# Nanobody swaps against an EfeO-type cupredoxin-like protein

The target is an EfeO-type cupredoxin-like domain-containing protein from a Chloroflexota bacterium.

Target sequence: MARRWTIRIAACLALFTLTACADGAQPERTPRPNEVQIFEPAGQPDRWTYTPNTLSVAAGTTVTFVNHGKEFHTVTSDDPGRLFDISLDTNKTATFTFAKVGMFAYHCGVHAQMTGVIRVCDGACG

Starting nanobody, numbered sequentially along the chain: QVQLVESGGGLVQAGDSLRLACAASGITDSIYFIGWFRQAPGKEREYIARIYTRGGDTYYADSVKGRYTISRDNAKNTAYLQMNSLKPEDTANYYCAALVRGSGSSGESGFKYWGQGTQVTVSS

Computed backbone of the complex, before any changes:
Amino acid sequence: MARRWTIRIAACLALFTLTACADGAQPERTPRPNEVQIFEPAGQPDRWTYTPNTLSVAAGTTVTFVNHGKEFHTVTSDDPGRLFDISLDTNKTATFTFAKVGMFAYHCGVHAQMTGVIRVCDGACG
Amino acid sequence: QVQLVESGGGLVQAGDSLRLACAASGITDSIYFIGWFRQAPGKEREYIARIYTRGGDTYYADSVKGRYTISRDNAKNTAYLQMNSLKPEDTANYYCAALVRGSGSSGESGFKYWGQGTQVTVSS
Repeated sequence: MARRWTIRIAACLALFTLTACADGAQPERTPRPNEVQIFEPAGQPDRWTYTPNTLSVAAGTTVTFVNHGKEFHTVTSDDPGRLFDISLDTNKTATFTFAKVGMFAYHCGVHAQMTGVIRVCDGACG
Repeated sequence: QVQLVESGGGLVQAGDSLRLACAASGITDSIYFIGWFRQAPGKEREYIARIYTRGGDTYYADSVKGRYTISRDNAKNTAYLQMNSLKPEDTANYYCAALVRGSGSSGESGFKYWGQGTQVTVSS
């Protein structure tokens, strides 16, 4: 069952003394497909990571990496051949297309404890 | 380990141009950024520019944006800072620094290797 985000709606009442607004069109939050984000909880650098930590996609999928954080990061392949080494500065987005089936571990070159995996499936991931 | 050597500083007049060089040696494939910093007498050190060594992405502080250009020559493991339209307030000791793999921070504290500095003096 797909999980959709429920956006809590602040109703904008007609009463002149209230500042509440109906932002009512914000539906349940929908997870963004094929997207990995930087997770930088403030004051807790030992918990910094990629979210989701493992992302599964079909072969040929373009994955989007997004950094809304405050530090520079990379998406650096753990493969000996360095299949990708992508800069991901603050407020930047970058993409990579995973053409080959397999497990592609990666890390941040600056913050070596930050790790993630792209699982590339033959057809739909089951 | 990485070593950095700056060159190209000197005394110039306001409005002049100057090019600084930062030659890197040692384990240079570990370098993610070469950055330039400057420190005027009595002032705190200012982070003014950086270049990503694997993609050419750059950053400039507002104080130098539009006047300074950072570039690199991969074959020589050297970064350059082209400084145009120099002003007396650009007078400072200029340092290059390297941020390497595993530094743990992308901020100023992540720059672990430093040159000894080169003086730039801009007279009016």

All structures and outcomes here are computed predictions, and none is measured.

## F33Y + S106G

This mutant is predicted to bind more tightly than the starting design. In CDR1, Y33 keeps phenylalanine's contact with target F72 and adds a hydrogen bond to target D89. In CDR3, G106 gives up serine's side-chain contacts but hydrogen-bonds through its backbone to target E71 and F72. Nearby, the binder's Y32, Y52 and R101 also gain contacts. Either swap could be responsible, and both carry forward as the reference, the best design so far.

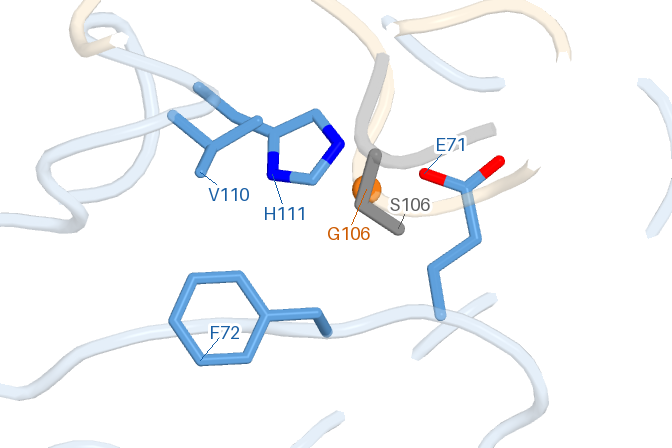
S106G beside target E71, F72, V110 and H111, with the old side chain gray, the new one orange and target residues blue. Each close-up shows one of several predicted models, with close polar atoms joined by dashes; only those that persist from model to model count as bonds in the text.

## Y52F + G106A

Computed binding drops sharply. In the reference, Y52 of CDR2 rests against target F72 and S87 and hydrogen-bonds to S87. Phenylalanine lacks the hydroxyl for that bond, while alanine restricts the backbone at 106. The mutant has no reliable pose, so neither explanation can be checked.

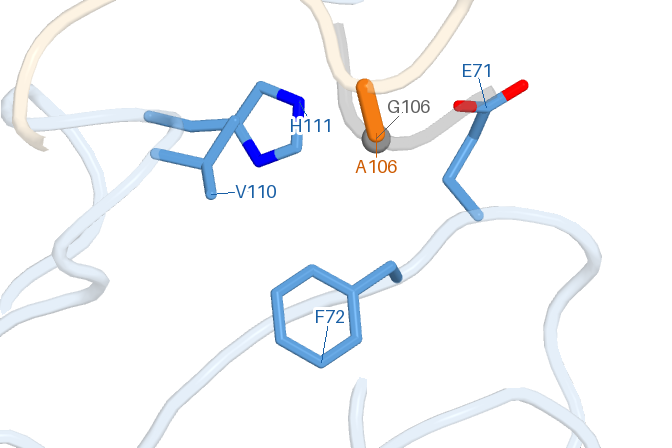
G106A with target E71, F72, V110 and H111.

## R50Y + G106A

This pair also ranks far worse. Tyrosine removes the charge behind the salt bridge from R50, in CDR2, to target D89, and again the complex cannot be modelled with confidence. G106A is a suspect because it recurs, but it is not tested alone.

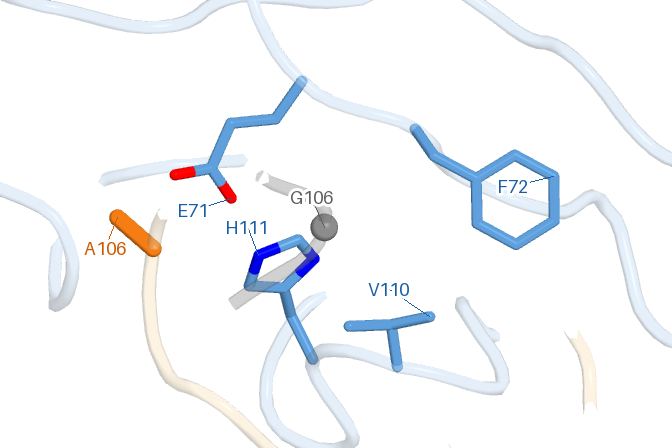
G106A, laid onto the earlier design's pose, with target E71, F72, V110 and H111.

## R54Y

The mutant is a poorer predicted binder. R54 in CDR2 forms a salt bridge with target D85, whereas tyrosine makes no lasting contact. Since this swap stands alone, the lost charge pairing is a likely cause. Arginine stays.

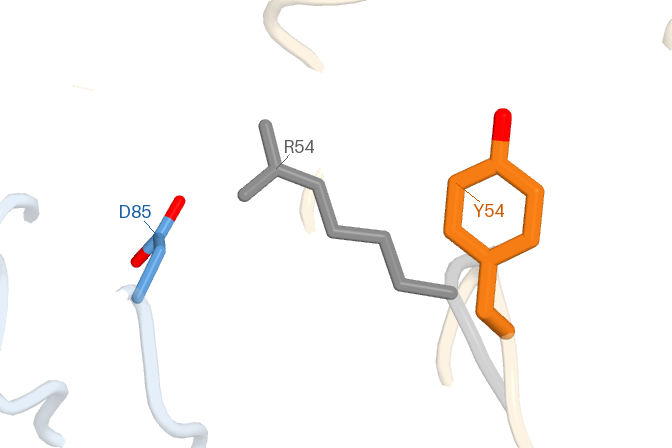
R54Y with target D85.

## Y32Q + G106R

Together these swaps are expected to reduce affinity greatly. The ring of Y32 in CDR1 lies across target F72, T74, G109 and V110, a surface that flexible, polar glutamine may cover poorly. Arginine adds bulk where the binder's backbone meets the target. No dependable pose emerges to separate the effects.

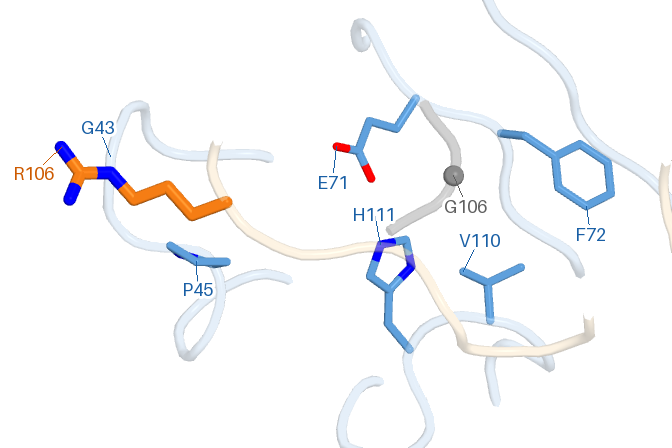
G106R, laid onto the earlier design's pose, with target G43, P45, E71, F72, V110 and H111.

## Y52N

Computed binding rises substantially. Asparagine gives up the ring's contact with target F72 but hydrogen-bonds to both S87 and D89 of the target. The neighbors adjust: binder D57 settles against target D89 and forms a salt bridge with target K92, while binder R50 loses its bridge to D89.

A compact amide, able to donate and accept hydrogen bonds, seems to suit this polar patch better than a large ring. This mutant becomes the reference.

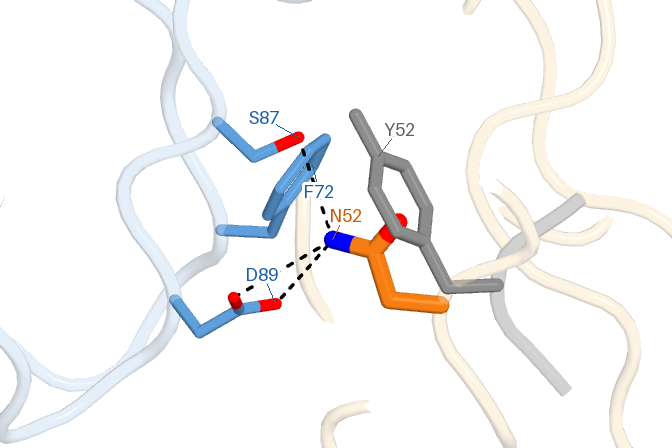
Y52N with target F72, S87 and D89.

## Y32L + S103T

The mutant is predicted to bind much more weakly. Leucine is hydrophobic but lacks the broad, flat face that Y32 presents to the target. S103 in CDR3 only grazes target V110, and threonine adds a branch there. Losing the ring is a plausible cause, though the pose is too uncertain to confirm it.

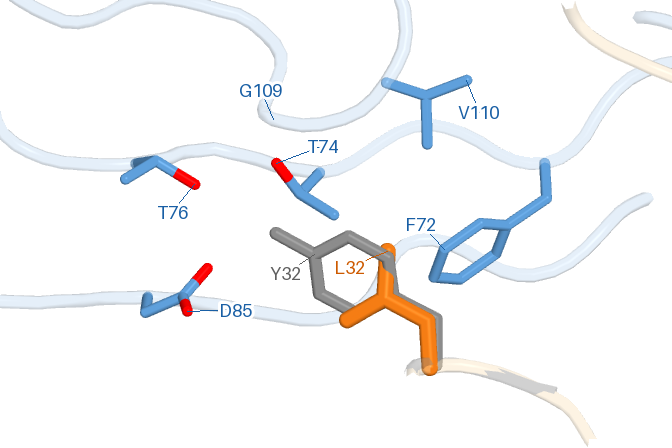
Y32L, laid onto the earlier design's pose, with target F72, T74, T76, D85, G109 and V110.

## D29S

The ranking is essentially unchanged. Neither aspartate nor serine at this CDR1 position keeps contact with the target, so the charge appears to matter little. The reference retains D29.

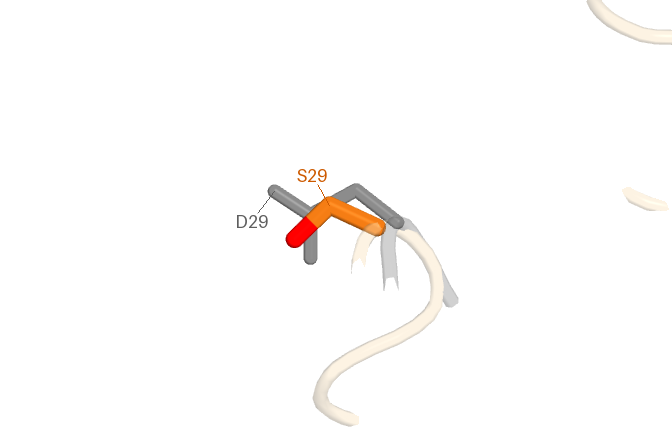
D29S, with no target residue close enough to draw.

## T53V + G55N

This CDR2 pair is expected to enhance affinity. Position 53 has no persistent target contact with either side chain. G55 has none either, but N55 reaches target D89 with a hydrogen bond, joining the binder's Y33 and N52 around that carboxylate. The new bond is an appealing explanation, although valine could help by shaping the loop. Both swaps enter the reference.

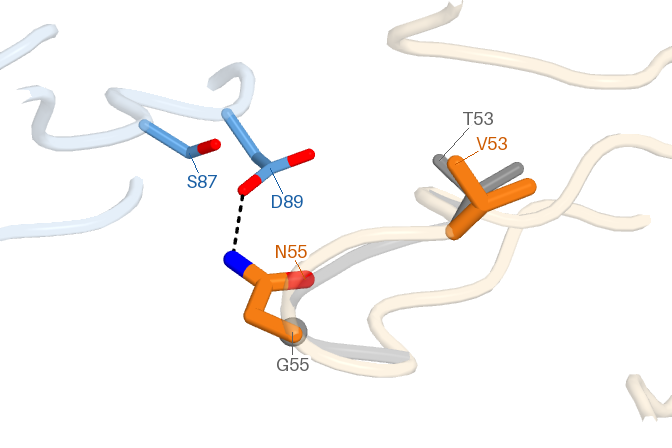
G55N and T53V with target S87 and D89.

## Y33M + D57S

The result is a much poorer predicted binder. M33 still touches target F72 but loses tyrosine's hydrogen bond to target D89. Serine at 57 replaces a like-charge encounter with D89 by a hydrogen bond, but forfeits the salt bridge to target K92. Relieving the repulsion apparently does not make up for the combined losses.

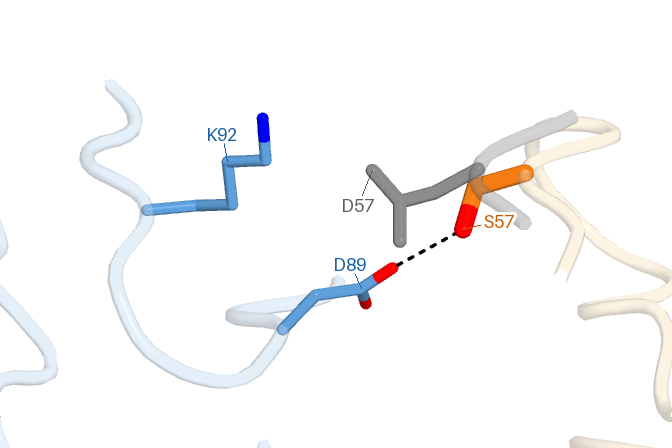
D57S with target D89 and K92.

## R54Y in the updated reference

This time the swap ranks far worse. It again removes the salt bridge to target D85, and now the binder finds no convincing placement. The improved neighboring loop evidently cannot stand in for the arginine.

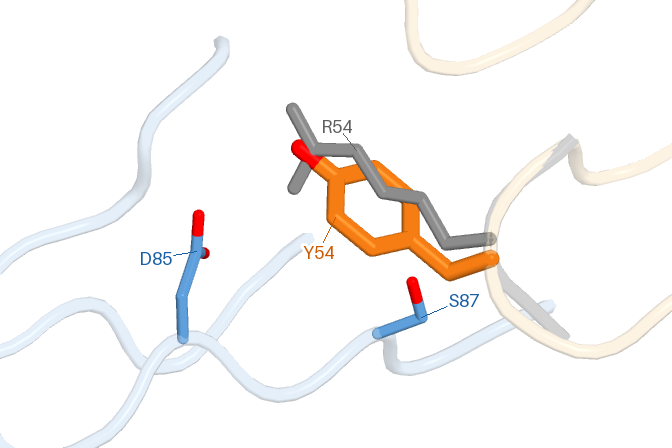
R54Y, laid onto the earlier design's pose, with target D85 and S87.

## N55Q + R101L

Predicted binding falls steeply. Glutamine lengthens the amide that hydrogen-bonds to target D89, possibly spoiling its geometry. R101 in CDR3 sits near the like-charged target R82 but also leans against target G109, so leucine may sacrifice useful contact along with the repulsion. The pose is unreliable, and the cause stays open.

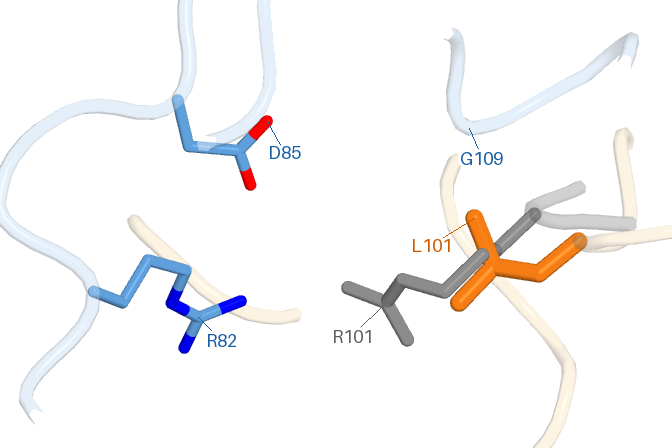
R101L with target R82, D85 and G109.

## G106H

On its own, this swap is predicted to weaken binding greatly. Glycine's backbone bonds to target E71 and F72 disappear, and histidine holds no stable contact in their place. Serine is accommodated here in the starting design, so a side chain is possible, but the loop probably has little room for a bulky one.

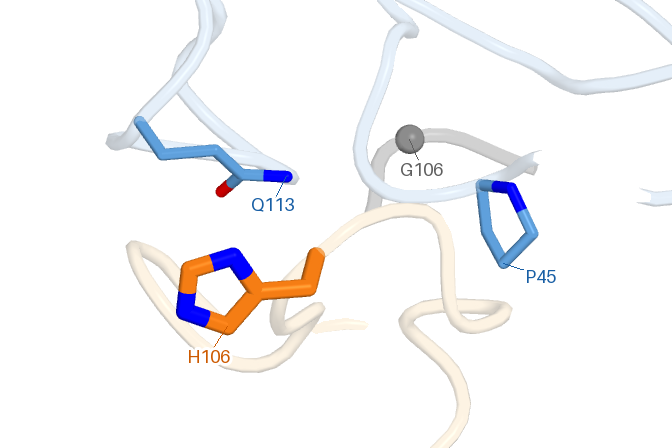
G106H, with the old binder laid onto the new pose, beside target P45 and Q113.

## Y33M + N52Y

The mutant ranks far below the reference. M33 again keeps contact with target F72 and loses the bond to target D89. Y52 touches both residues and hydrogen-bonds to D89, but asparagine's bond to target S87 is gone. The binder's N55 and D57 also lose their contacts with D89, suggesting that the ring crowds them out. Y33M may share the blame.

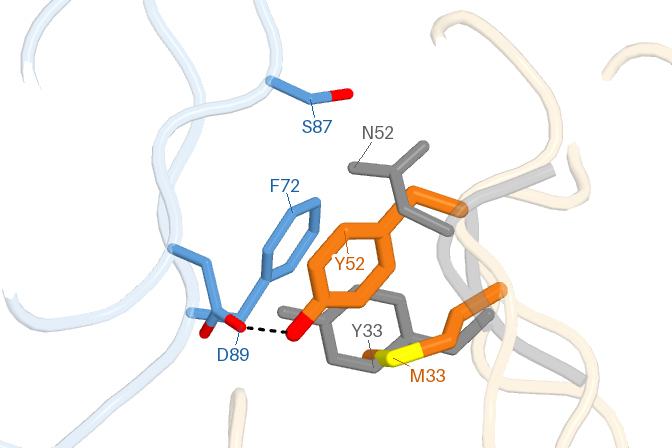
N52Y and Y33M with target F72, S87 and D89.

## G104F

Computed binding goes down dramatically. G104 in CDR3 makes a backbone-to-backbone hydrogen bond with target V110, and with phenylalanine there is no trustworthy pose. The ring may block that close approach, or the loop may need glycine's conformational freedom.

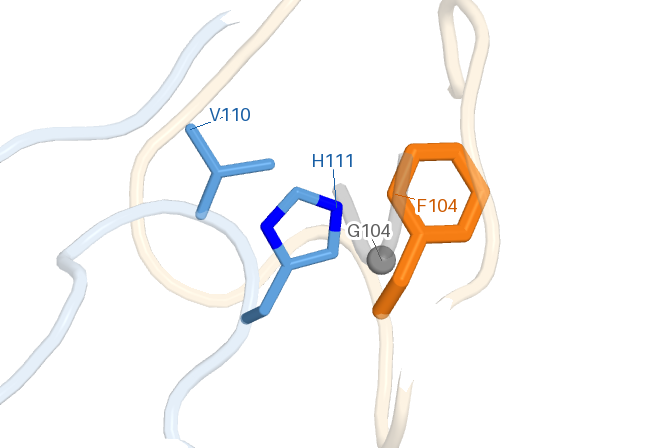
G104F with target V110 and H111.

## The final design

The best design overall is F33Y + Y52N + T53V + G55N + S106G. It ranks far better than the start, and its interface is predicted with confidence.

Final sequence: QVQLVESGGGLVQAGDSLRLACAASGITDSIYYIGWFRQAPGKEREYIARINVRNGDTYYADSVKGRYTISRDNAKNTAYLQMNSLKPEDTANYYCAALVRGSGSGGESGFKYWGQGTQVTVSS

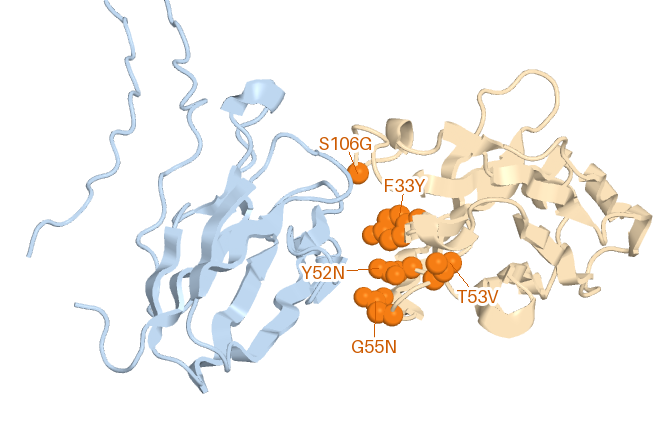
The whole final complex, with the target pale blue, the binder pale orange and side chains that differ from the start as orange spheres.

## What this target wants from a binder

Around target S87 and D89, the predictions favor well-placed hydrogen-bonding side chains. The clearest case is asparagine at binder position 52, supported by Y33 and N55. Complementary charges flank this patch, with binder R54 facing target D85 and binder D57 facing target K92.

The favored design also lays binder Y32 and Y33 against target F72, with Y32 extending over target T74, G109 and V110. Evidence for these rings comes only from paired swaps.

In CDR3, the predictions favor small residues that let the backbone approach. Binder G102, G104 and G106 bond to the target's backbone at G109, V110 and F72, respectively, while binder S105 and G106 bond to target E71.

The predictions argue against bulk at binder positions 104 and 106, a return to tyrosine at 52, and trading R54 for tyrosine. They also counsel caution in replacing binder D57 or R101 merely because a like charge lies nearby, since each makes other contacts too.